# Nanobody edits at a helical site of an SCP2 domain

Target, an SCP2 domain-containing protein from a Candidatus Lokiarchaeota archaeon: MKEAQKNTVLSLFTRSLEAIVERKRKNPNFMKKIKKLNVKLNIGLEIDKDEYIWFHFILNNGKVETDKGRLEENFDLVIMAVPEDLMFFTNGENSLFHMLFKKNKFGKRKLQIKKGSTGRNLKKLIKIPAILSLDNGKK

Starting nanobody (VHH): QVQLAESGGGLVQPGGSLRLSCSASGGIDGFPWLGWYRQAPGKQRELVASIFSVVYETTNYADSVKGRFTISRDNVEKRVYLEMNNLKPEDTAVYYCNARDFLGSYWGQGTQVTVSS

The site was mostly helical. Binder P32 and W33 in CDR1 and F52 in CDR2 covered a patch formed by target P83, E84, M87 and F88, while binder V54 met target V9 and L12. In CDR3, binder residues 100 to 103 reached from target F88, N91 and E93 across to the helix bearing L12 to R23. Numbering is sequential along each chain and follows no antibody scheme.

All structures and outcomes here were computed, and remain plausible but untested predictions. Each mutant was made from the incumbent, the best design up to that point, and compared with it.

## CDR3 and nearby CDR1 positions

Y106K was predicted to be tolerated, with no clear gain. Neither tyrosine nor lysine made a steady contact with the target, which probably explains the indifference.

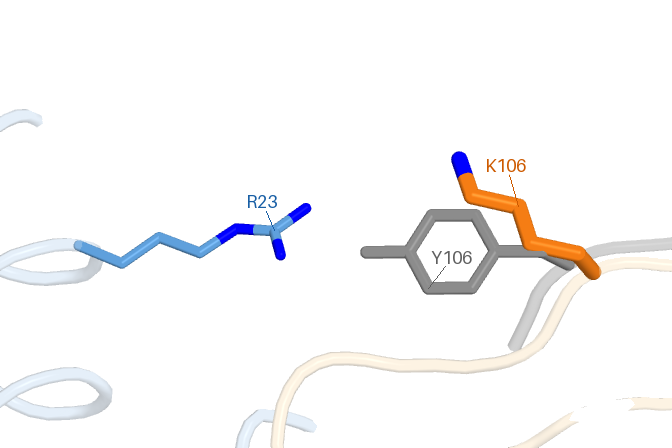
Y106K with target R23, showing the old side chain in gray, the new one in orange and the target in blue. Here and below, any dashes link polar atoms that lie close in one sampled model; the text counts only contacts that most of the models share.

For F102K + L103F, predicted binding was far weaker. Binder F102 had rested against target L12, F13, S16 and M87, and binder L103 against target A19 and I20. The mutant could not be placed reliably. A charge among largely nonpolar residues is a plausible cause, although the larger ring at 103 may have contributed.

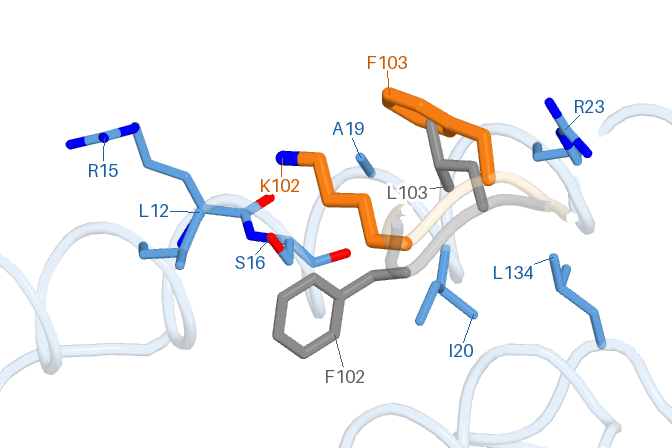
F102K + L103F laid onto the incumbent's pose, with target L12, S16, A19, I20 and R23.

G104M left the modelled interaction essentially unchanged. The glycine had only grazed target N91, and the methionine merely brushed target R23, so the added side chain found little to grip. Binder L103 lost its backbone hydrogen bond to that arginine.

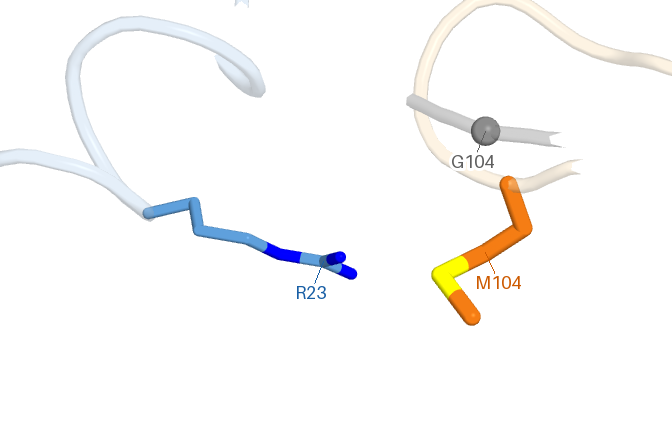
G104M with target R23.

The predicted effect of Y106S was neutral. Serine, like tyrosine and lysine, formed no lasting contact, suggesting that this position lay outside the working interface.

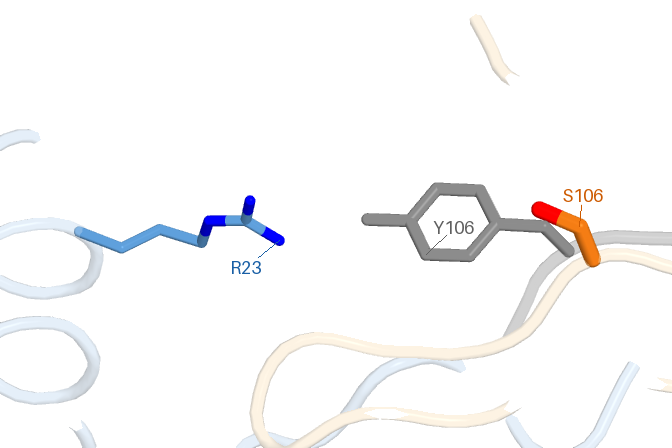
Y106S with target R23.

P32I + F102W was disfavored by the calculation. Both original residues had touched target M87, and the mutant's binding geometry was too uncertain to assign new contacts. Tryptophan may have been too bulky, or losing the proline may have altered CDR1. The starting design remained the incumbent.

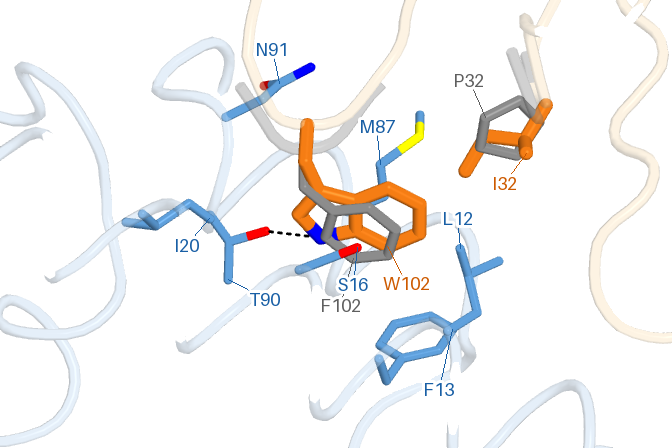
P32I + F102W with target L12, F13, S16, M87 and T90.

With G30D + F102M, the modelled interaction got stronger, and both edits were carried forward. Binder position 30 had no steady contact before or after. M102 kept the phenylalanine's contacts with target F13, S16 and M87, gave up L12, and reached L17 and T90. It also made backbone hydrogen bonds with target T90 and N91. A flexible, unbranched hydrophobic chain may fit between these helices better than a rigid ring, although neither edit was tested alone.

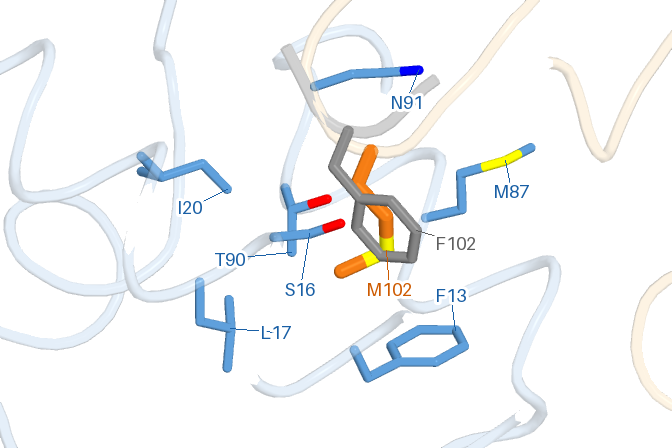
F102M with target F13, S16, L17, M87, T90 and N91.

## The flanks of position 102, and CDR2

D101T + L103V had a negative predicted effect. Threonine preserved the backbone hydrogen bond from binder position 101 to target N91. In the incumbent, L103 lay against target A19, I20 and L134, whereas valine reached only I20. Lost hydrophobic contact could account for the result, but so could strain from placing β-branched residues on both sides of binder M102.

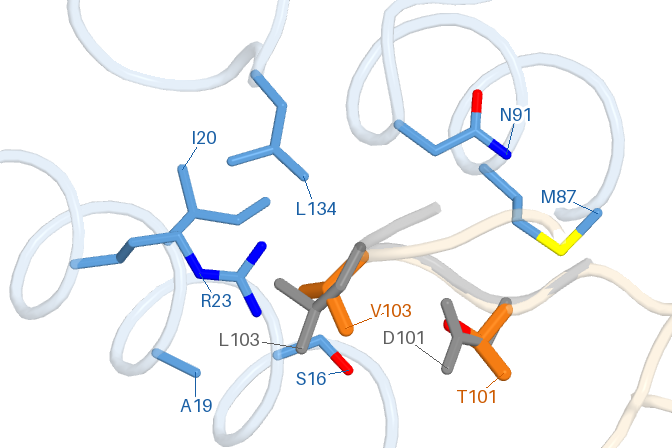
D101T + L103V with target A19, I20, N91 and L134.

D101N was predicted to be advantageous and joined the incumbent. Aspartate and asparagine made the same backbone hydrogen bond to target N91, so the contacts did not explain the gain. One possibility is that a neutral amide costs less than a carboxylate to shield from water near the interface.

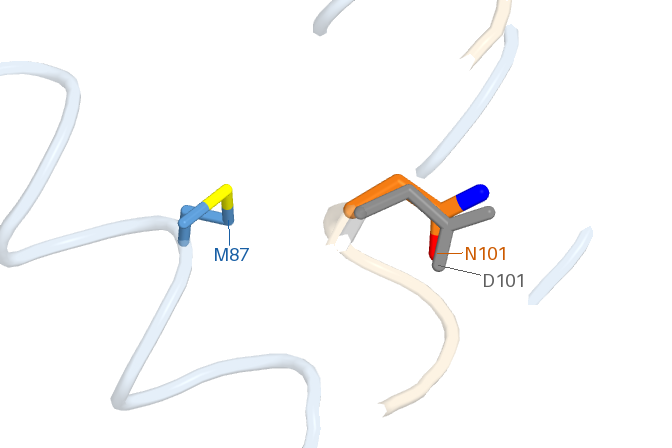
D101N with target M87.

Predicted binding was weaker for V54A + G104A. Binder V54 had sat against target V9, which the shorter alanine scarcely reached. At binder position 104, alanine only skimmed target N91, as glycine had. New contacts elsewhere, including a hydrogen bond from binder S105 to target E93, evidently did not compensate. The cost may have come from poorer CDR2 packing, reduced CDR3 flexibility, or both.

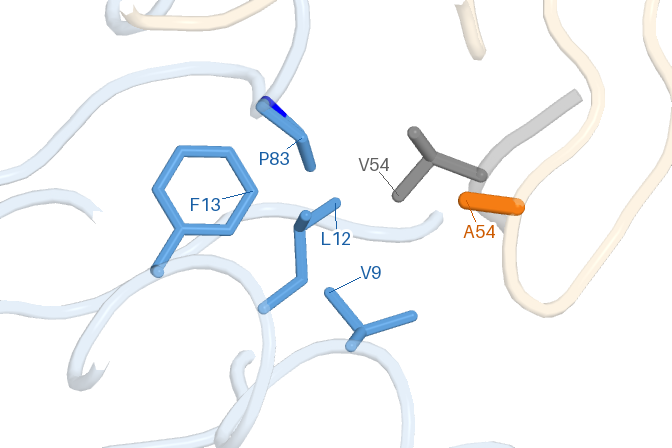
V54A with target V9, L12, F13 and P83.

## The patch around target I20

The calculation disfavored L103A. Leucine had covered target A19, I20 and L134, while alanine made only glancing contact with R23, N91 and L134. A methyl group was apparently too small to bury this nonpolar surface.

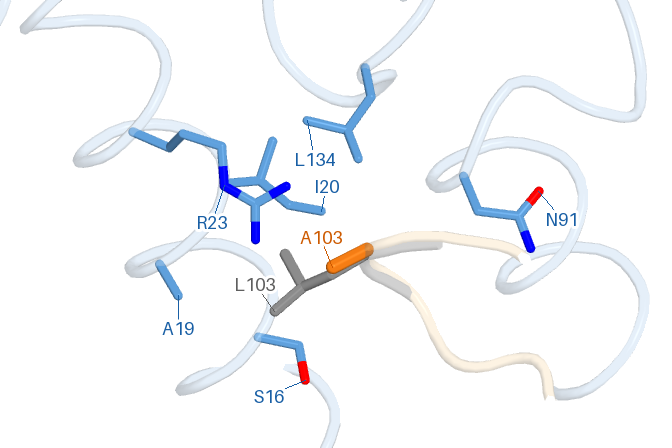
L103A with target A19, I20, R23, N91 and L134.

M102K + L103E was predicted to be severely damaging. The nanobody adopted a different pose, in which K102 lay against target T8 and made a backbone hydrogen bond to target R15, a residue that binder E103 hardly touched. The former contacts of both positions were gone, probably because charged side chains were poorly suited to the hydrophobic surfaces that methionine and leucine had occupied.

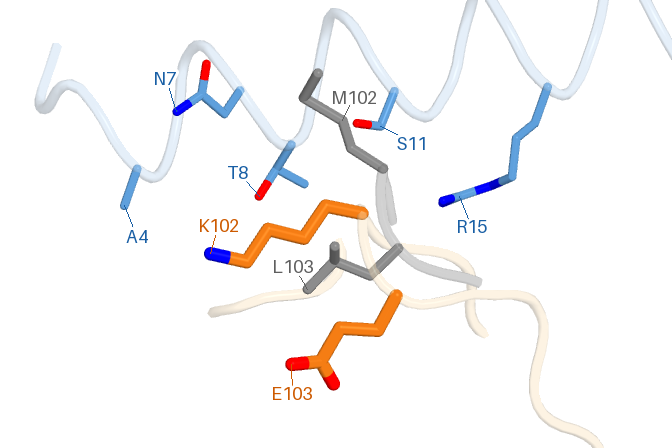
M102K + L103E, with the incumbent laid onto the mutant's pose, beside target N7, T8, S11 and R15.

With L103E alone, the modelled interaction got weaker, though less so than with the pair. Glutamate still touched target I20 and formed a salt bridge with R23, but lost A19 and L134. The ion pair seemingly did not repay the loss of nonpolar packing.

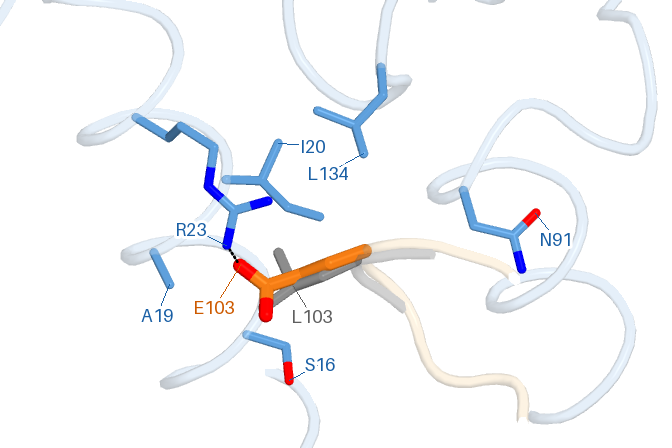
L103E with target A19, I20, R23 and L134.

For L103V alone, the predicted effect was negative. Valine retained target I20 and L134 but no longer reached A19. Together with the alanine and glutamate mutants, this suggested that the position needed leucine's reach as well as its hydrophobicity. The incumbent kept L103.

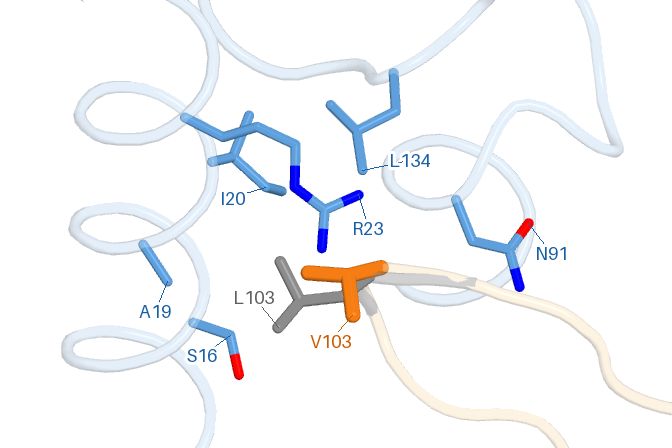
L103V with target A19, I20 and L134.

## The surface around target N91

R100N was favored by the calculation and was carried forward. Arginine had leaned on target F88 and E93 and formed a salt bridge with the latter. Asparagine gave up E93, kept F88, and gained contact with M87 and a hydrogen bond to N91. Binder G104 also acquired a backbone hydrogen bond to target N91, and binder V54 regained target L12. The shorter, neutral residue may have let the loop settle closer, outweighing the lost salt bridge.

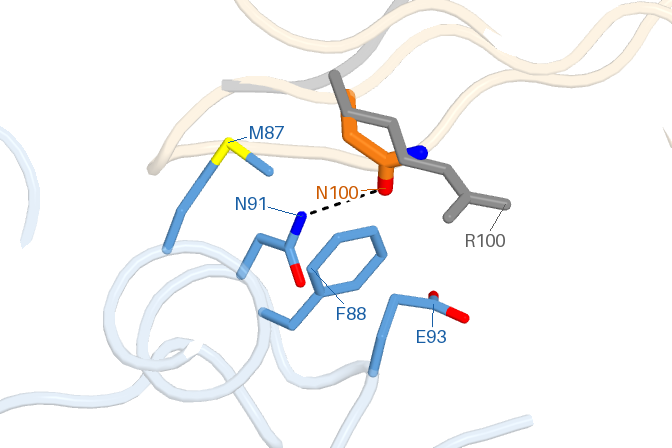
R100N with target M87, F88, N91 and E93.

G104L made predicted binding weaker and was not retained. Leucine preserved the backbone hydrogen bond to target N91 but added no packing of its own. Binder W33 lost its hydrogen bond to target E84, and binder W33 and N100 both lost contact with target M87, although binder P32 and S105 gained contacts. Since methionine had been tolerated here in the starting design, bulk may have become costly only in the edited loop, or leucine's branched shape may have fitted poorly.

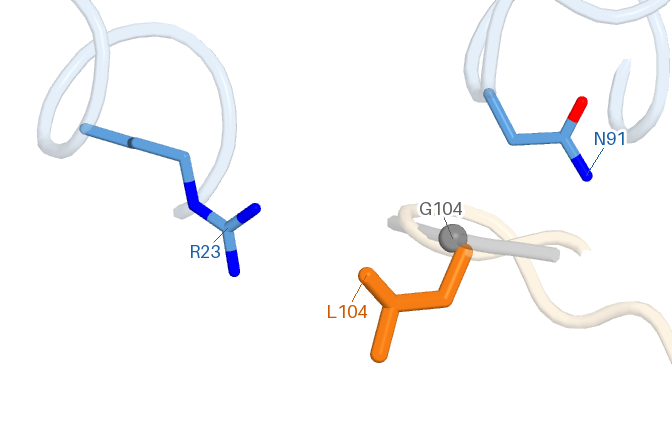
G104L with target R23 and N91.

## The interface as a whole

The best design carried G30D + R100N + D101N + F102M. Its predicted binding was far stronger than that of the starting nanobody, and its interface was modelled with confidence.

Final nanobody: QVQLAESGGGLVQPGGSLRLSCSASGGIDDFPWLGWYRQAPGKQRELVASIFSVVYETTNYADSVKGRFTISRDNVEKRVYLEMNNLKPEDTAVYYCNANNMLGSYWGQGTQVTVSS

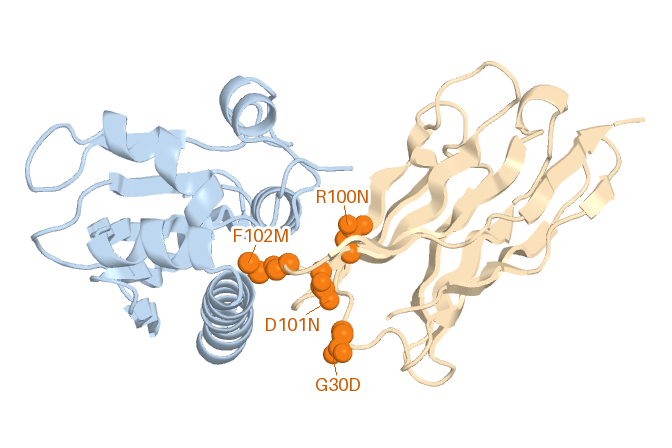
The final complex, with the target in pale blue, the binder in pale orange and the side chains that differ from the start as orange spheres.

Against this target, the predictions favored a CDR3 with a hydrophobic center and compact, neutral flanks. Methionine at binder position 102, introduced together with G30D, fitted among target F13, S16, L17, M87 and T90. Leucine at 103 was preferred for the patch of target A19, I20 and L134. Asparagines at binder positions 100 and 101 were favored over the original charged residues and, with G104, hydrogen-bonded to target N91. Outside CDR3, the unedited binder aromatics W33 and F52 covered the helix around target E84 and M87, and binder V54 met target V9 and L12. Binder position 106 accepted both substitutions tried.

The predictions argued against shortening or charging binder position 103, and against leucine at 104 in the final loop. Lysine or tryptophan at 102 and alanine at 54 also appeared best avoided, although each was tested only alongside another edit.